Scientist: A tryptophan sits on a helix of this target, just ahead of a loop carrying aspartates and a phenylalanine. The protein is DNA polymerase III subunit chi from an unclassified Mesosutterella, and its partner here is a helical minibinder of 63 residues.

The target sequence is: MQQIDFHFNVGSRLQYACLFVRKVWRMGKSVAVWSSDSARLADFNRRLWAFDDLSFIPHAMAGSKDAQEARVVLSEDPSRLPDSDVLLLLDESVPPGFEQLFERFDRVVDIVSSVPEETAAARARYKIYRKLNCPLKAYDQGSR

The starting binder is: MSEKERELLRLAEEIHRATGVKVKWILRPALEEAEEVGEEEAIRRMKRRLRRAREAARRRARR

Colleague: The structures and binding effects are all a prediction model's presumably reasonable guesses, and none is measured. Each round mutates the template, the best design so far, and is judged against it.

Scientist: What happens with Arg48 to His, in the binder's third helix?

Colleague: It is predicted to be damaging. Arg48 forms a salt bridge with the target's Asp53, whereas the histidine variant has no reliable docking. Histidine is shorter and mostly uncharged, so it is probably a poor partner for that carboxylate.

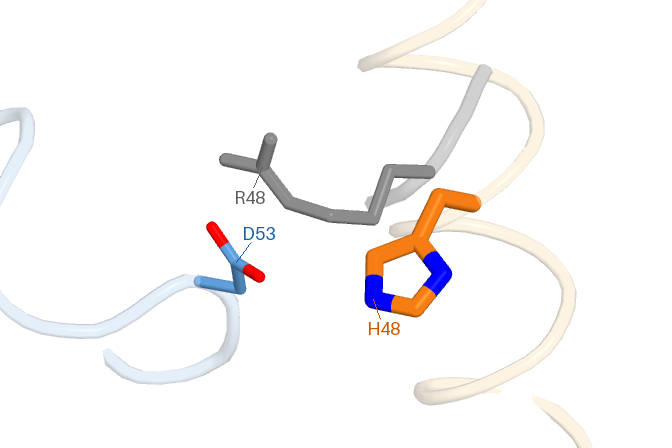
Arg48 to His beside the target's Asp53, with the old side chain gray, the new one orange and target residues blue. Only one of the repeated predictions is pictured each time, with dashes for its possible hydrogen bonds; the text follows the consensus of the predictions, so the two can differ.

Scientist: And Lys24 to Ala in the second helix, together with Ala53 to Val in the third?

Colleague: The pair is computed to be favorable and becomes the template. Position 24 gives up its salt bridges with the target's Asp66 and Glu69. Where Ala53 only grazes the target's Leu54, the larger valine rests against the target's Phe56. The binder's Arg49 also gains a hydrogen bond to the backbone of the target's Trp49, while its Arg52 leaves Leu54. This round alone cannot apportion the credit.

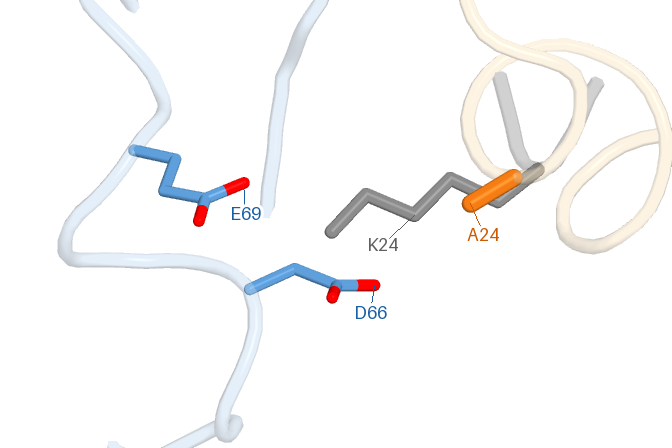
Lys24 to Ala, with the target's Asp66 and Glu69.

Scientist: What about Arg49 to Lys, also in the binder's third helix?

Colleague: That is predicted to bind far worse. Besides its backbone hydrogen bond, the arginine lies against the target's Trp49, Asp53 and Phe56. With lysine, the binder's placement becomes uncertain. The charge is unchanged, which suggests that arginine's flat guanidinium group and its hydrogen-bond donors matter.

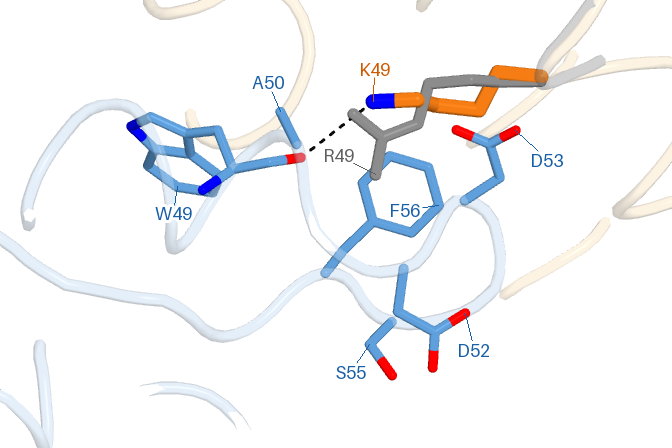
Arg49 to Lys among the target's Trp49, Asp52, Asp53, Ser55 and Phe56.

Scientist: Suppose the binder's Val53 goes back to Ala.

Colleague: The reversal is computed to be strongly unfavorable. The contact with the target's Phe56 disappears, as does the backbone hydrogen bond from the binder's Arg49. Since Ala24 stays, this isolates the valine's value, probably as a nonpolar cover for the ring.

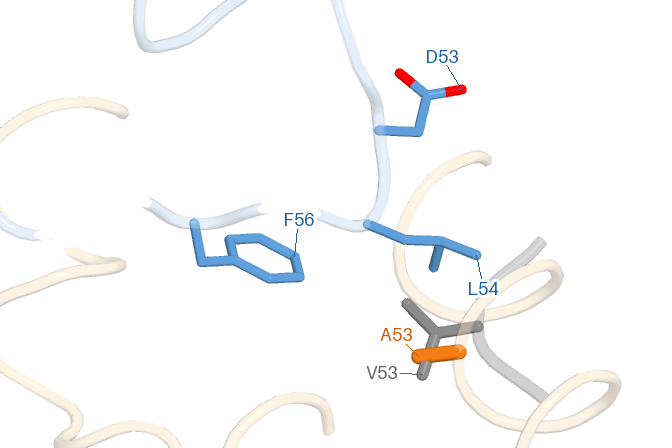
Val53 to Ala near the target's Asp53, Leu54 and Phe56.

Scientist: How does Trp25 to Phe fare, in the second helix?

Colleague: It is predicted to be highly advantageous, and the template takes it on. Both rings touch the target's Pro58, Asp66, Glu69 and Ala70, and the binder's Thr19 now reaches the target's Phe56. The smaller ring may let the binder settle more snugly, though such similar contacts hardly explain the size of the gain.

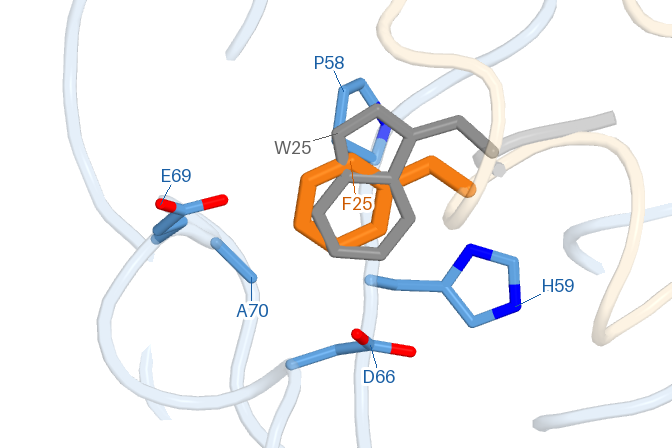
Trp25 to Phe against the target's Pro58, His59, Asp66, Glu69 and Ala70.

Scientist: Further along that helix, what about Glu32 to Ser?

Colleague: The variant is predicted to bind much worse. Glu32 hydrogen-bonds to the target's Asn45, which serine seems too short to reach. The binder's Arg49 also lets go of the target backbone at Trp49, Asp52 and Asp53, forming a salt bridge with Asp53 instead.

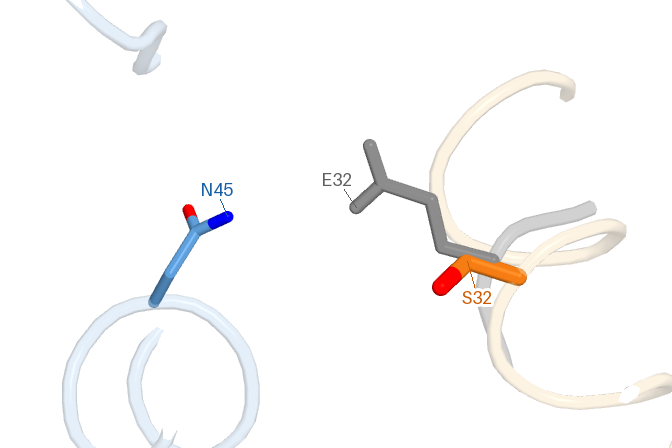
Glu32 to Ser beside the target's Asn45.

Scientist: What does Ala24 to Arg do?

Colleague: It is computed to be unfavorable. Alanine scarcely meets the target's Asp66, while arginine forms salt bridges with both Asp66 and Glu69. Yet the binder's Arg49 again swaps its backbone bonds for a salt bridge. The new charge pairs apparently do not repay that loss, so Ala24 stays.

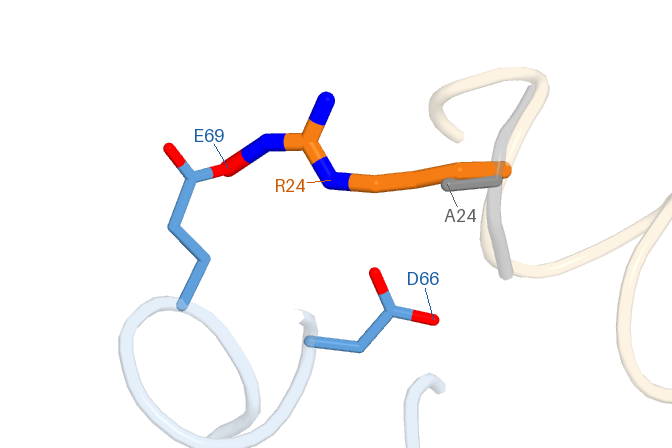
Ala24 to Arg, with the target's Asp66 and Glu69.

Scientist: And its neighbor, Phe25 to Arg?

Colleague: That is predicted to be severely damaging. Phenylalanine fits against the target's Pro58, Ala70 and nearby acidic residues, but the arginine variant finds no dependable pose. Despite the surrounding negative charge, this spot seems to want a compact nonpolar ring.

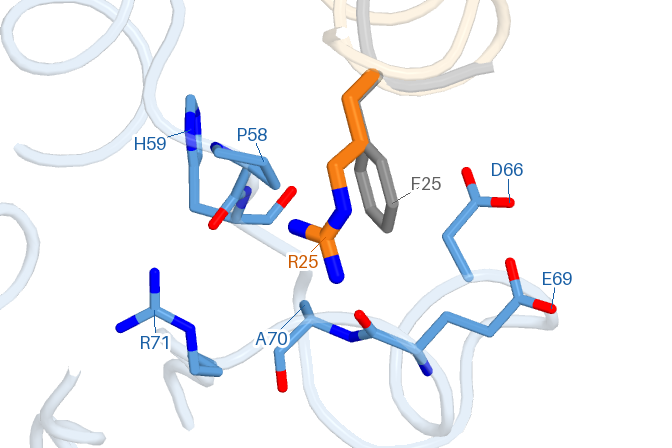
Phe25 to Arg, laid onto the earlier design's pose, with the target's Pro58, His59, Asp66, Glu69 and Ala70.

Scientist: In the first helix, what comes of Thr19 to Val?

Colleague: The design is predicted to bind better, so Val19 joins the template. Both side chains touch the target's Phe56 and have nearly the same shape. Replacing a hydroxyl with a methyl presumably gives the aromatic ring a more suitable neighbor.

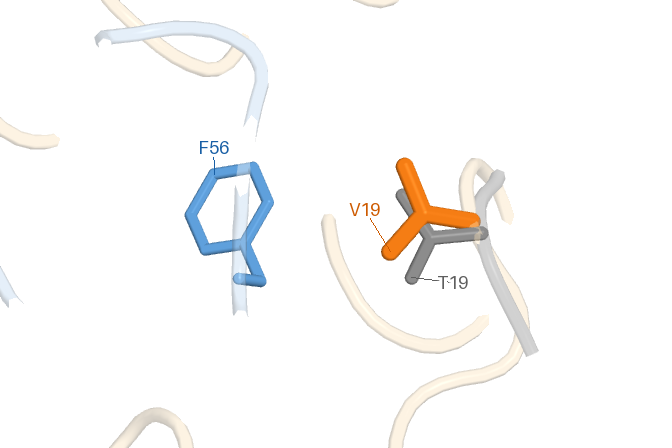
Thr19 to Val beside the target's Phe56.

Scientist: What about Glu33 to Asp, in the second helix?

Colleague: That mutation is computed to be unfavorable. Glu33 both hydrogen-bonds to the target's Trp49 and lies against it, whereas aspartate only brushes it. The binder's Lys22 also loses some contact with the target's Glu69. The extra methylene of glutamate probably supplies the necessary reach.

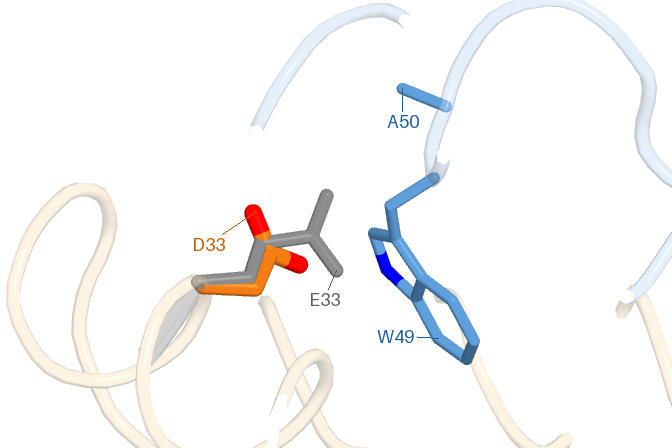
Glu33 to Asp near the target's Trp49 and Ala50.

Scientist: And Ile26 to Trp, in the same helix?

Colleague: It is predicted to bind far worse. Ile26 nestles against the target's Trp49, and with tryptophan there is no trustworthy arrangement of the complex. A bulky indole likely overfills the space.

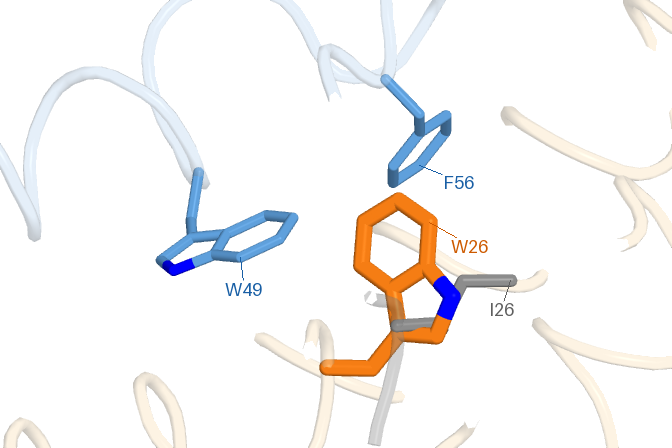
Ile26 to Trp, with the target's Trp49 and Phe56.

Scientist: What if the binder's Pro29 goes to Glu and its Val53 to Met?

Colleague: Together they are predicted to be very damaging. In the template, Pro29 touches the target's Trp49, and Val53 touches its Leu54 and Phe56. The variant does not dock convincingly. Either a charge beside the tryptophan or a longer side chain beside the phenylalanine could be responsible.

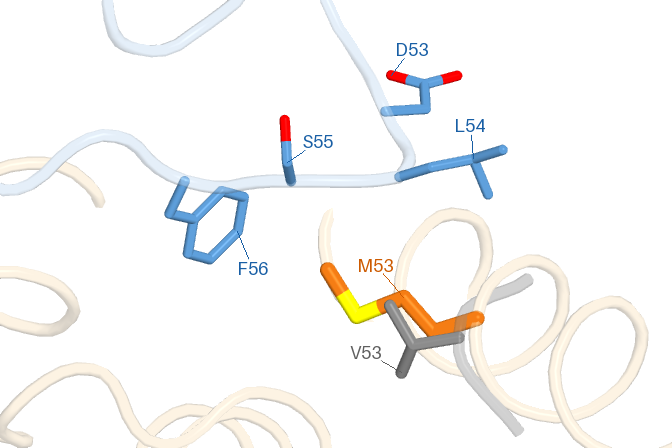
Val53 to Met near the target's Asp53, Leu54, Ser55 and Phe56.

Scientist: How about Glu32 to Trp?

Colleague: It is computed to be highly unfavorable. Tryptophan leans on the target's Asn45 and Arg46, but the hydrogen bond to Asn45 is gone, and the binder's Arg49 trades its backbone bonds for the Asp53 salt bridge. Serine has the same consequences, which suggests that added surface cannot replace glutamate's polar interaction.

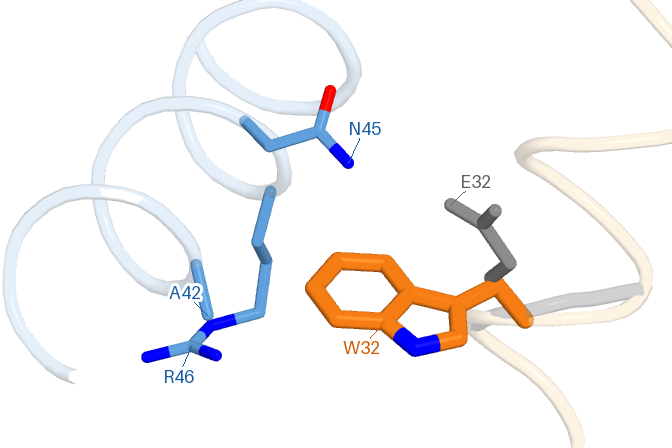
Glu32 to Trp, with the target's Ala42, Asn45 and Arg46.

Scientist: What does Phe25 to Trp do in the present template?

Colleague: It is predicted to bind much worse. The larger ring picks up the target's Trp49 but loses His59. The binder's Ile26 shifts from Trp49 to the target's Phe56, and its Lys22 loses the salt bridge with Glu69. The extra bulk appears to displace its neighbors, consistent with the earlier comparison of these rings.

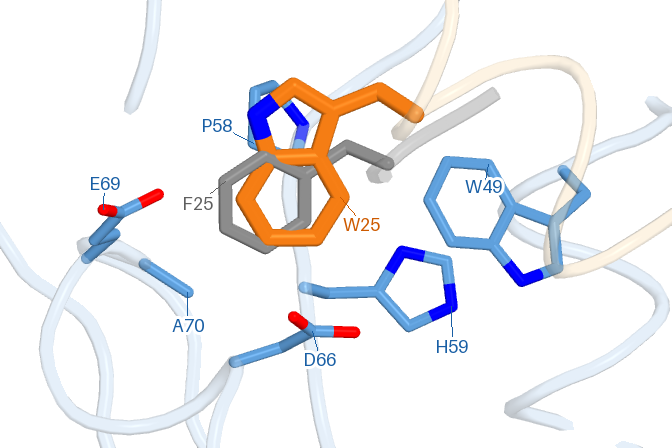
Phe25 to Trp among the target's Trp49, Pro58, His59, Asp66, Glu69 and Ala70.

Scientist: And Val19 to Phe?

Colleague: A large loss of binding is predicted. Phenylalanine keeps the contact with the target's Phe56 and extends to Leu54, but the binder's Val53 loses its own contact with Leu54. The ring may crowd a cluster that valine already fills well.

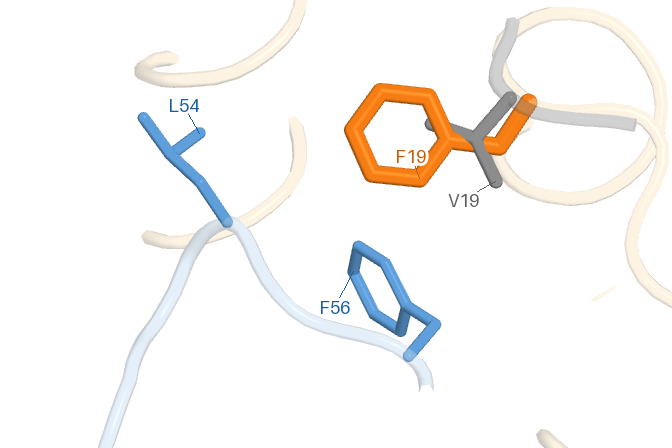
Val19 to Phe beside the target's Leu54 and Phe56.

Scientist: What about Val19 to Ser, combined with Ala30 to Leu in the second helix?

Colleague: The combination is computed to be strongly unfavorable. Serine no longer holds the target's Phe56. Leucine presses on the target's Trp49, which alanine hardly touches, but the binder's Arg49 stops resting against that tryptophan. Lost nonpolar cover and crowding are both plausible, and this round cannot separate them.

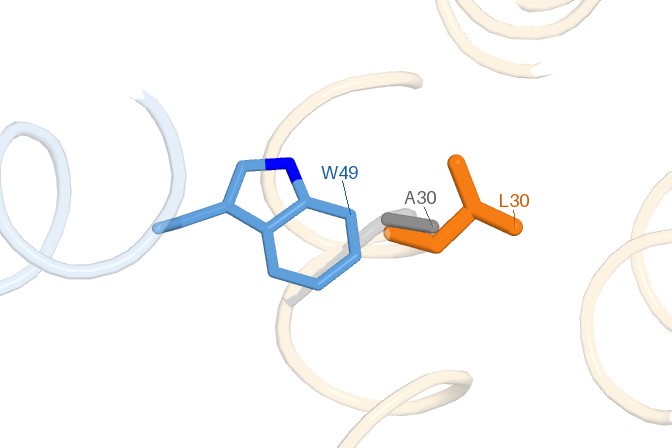
Ala30 to Leu beside the target's Trp49.

Scientist: And the binder's Arg28 to Gln with its Arg49 to Ala?

Colleague: These are predicted to be severely damaging, and no credible pose remains. In the template, Arg28 forms a salt bridge with the target's Asp66, while Arg49 hydrogen-bonds to the target backbone at Trp49, Asp52, Asp53 and Ser55. Given the lysine result, losing Arg49 could be enough, so the share due to Arg28 is unknown.

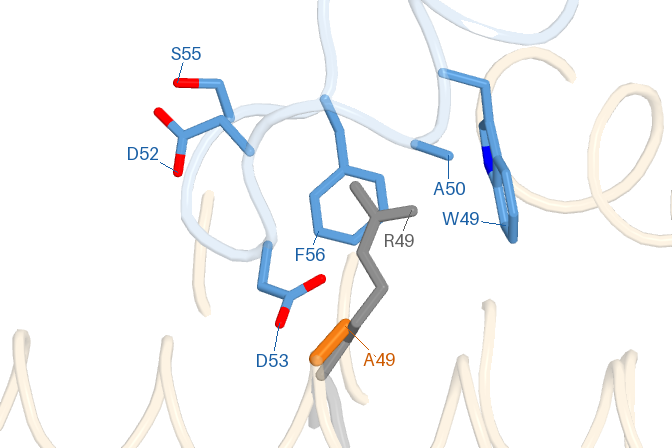
Arg49 to Ala among the target's Trp49, Asp52, Asp53, Ser55 and Phe56.

Scientist: What happens with Glu32 to Asp and Glu33 to Asp together?

Colleague: The pair is predicted to bind worse. The hydrogen bonds to the target's Asn45 and Trp49 both vanish, and the binder's Glu36 loses its close contact with the target's Arg46, although Lys22 gains a salt bridge with the target's Asp66. The charges are preserved, so length is the likely issue. Asp33 is already unfavorable alone, which leaves the cost of Asp32 unclear.

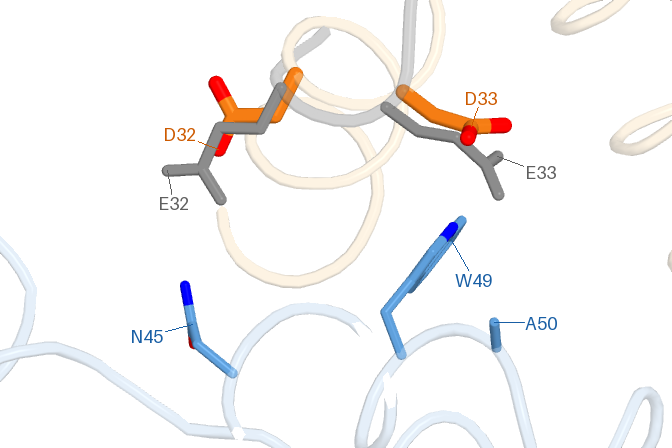
Glu32 to Asp and Glu33 to Asp, with the target's Asn45, Trp49 and Ala50.

Scientist: And Arg52 to Gln, in the binder's third helix?

Colleague: It is computed to be very unfavorable. Glutamine still touches the target's Asp53, but a neutral hydrogen bond replaces the salt bridge. The binder's Arg49 then pairs with Asp53 and gives up backbone bonds. Arg52 may satisfy that aspartate and so leave Arg49 free to grip the backbone.

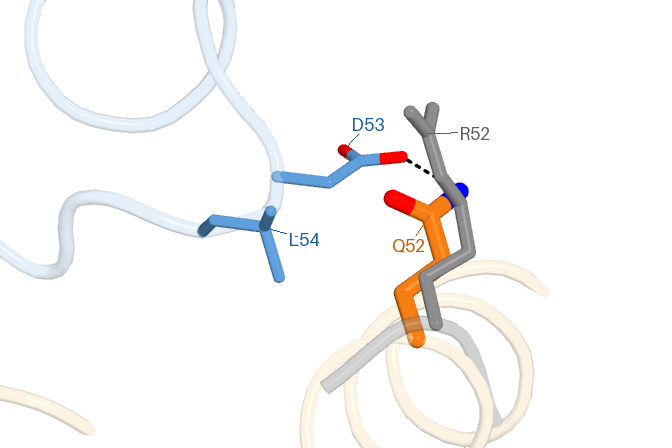
Arg52 to Gln near the target's Asp53 and Leu54.

Scientist: Which design comes out best overall?

Colleague: The template carrying Thr19 to Val, Lys24 to Ala, Trp25 to Phe and Ala53 to Val. It is predicted to bind far better than the start, with a confidently modelled interface.

Its sequence is: MSEKERELLRLAEEIHRAVGVKVAFILRPALEEAEEVGEEEAIRRMKRRLRRVREAARRRARR

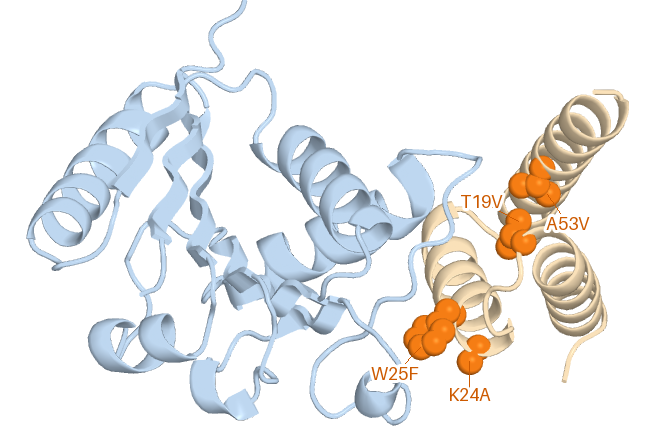
The whole final complex, with the target pale blue, the binder pale orange and side chains that differ from the start as orange spheres.

Scientist: So what does this target want from a binder?

Colleague: The predictions favor an arginine at binder position 49, bonded to the target backbone at Trp49 and in the following loop, with Arg48 and Arg52 pairing with the target's Asp53. They favor modest nonpolar side chains around the target's Phe56, especially Val19 and Val53, alongside Ile15 and Val21. The target's Trp49 is covered by the binder's Ile26, Pro29 and Met46, and Phe25 suits the patch around the target's Pro58.

At the polar edges, they favor full-length glutamates at binder positions 32 and 33, reaching the target's Asn45 and Trp49. The binder's Lys22, Arg28 and Glu36 pair with the target's Glu69, Asp66 and Arg46 respectively, though none is tested alone. The predictions argue against large rings at 19, 26 and 32, tryptophan or arginine at 25, and alanine at 53. They also argue against shortening the glutamates, replacing the third helix's interface arginines, or adding salt bridges at the expense of Arg49's hold on the backbone.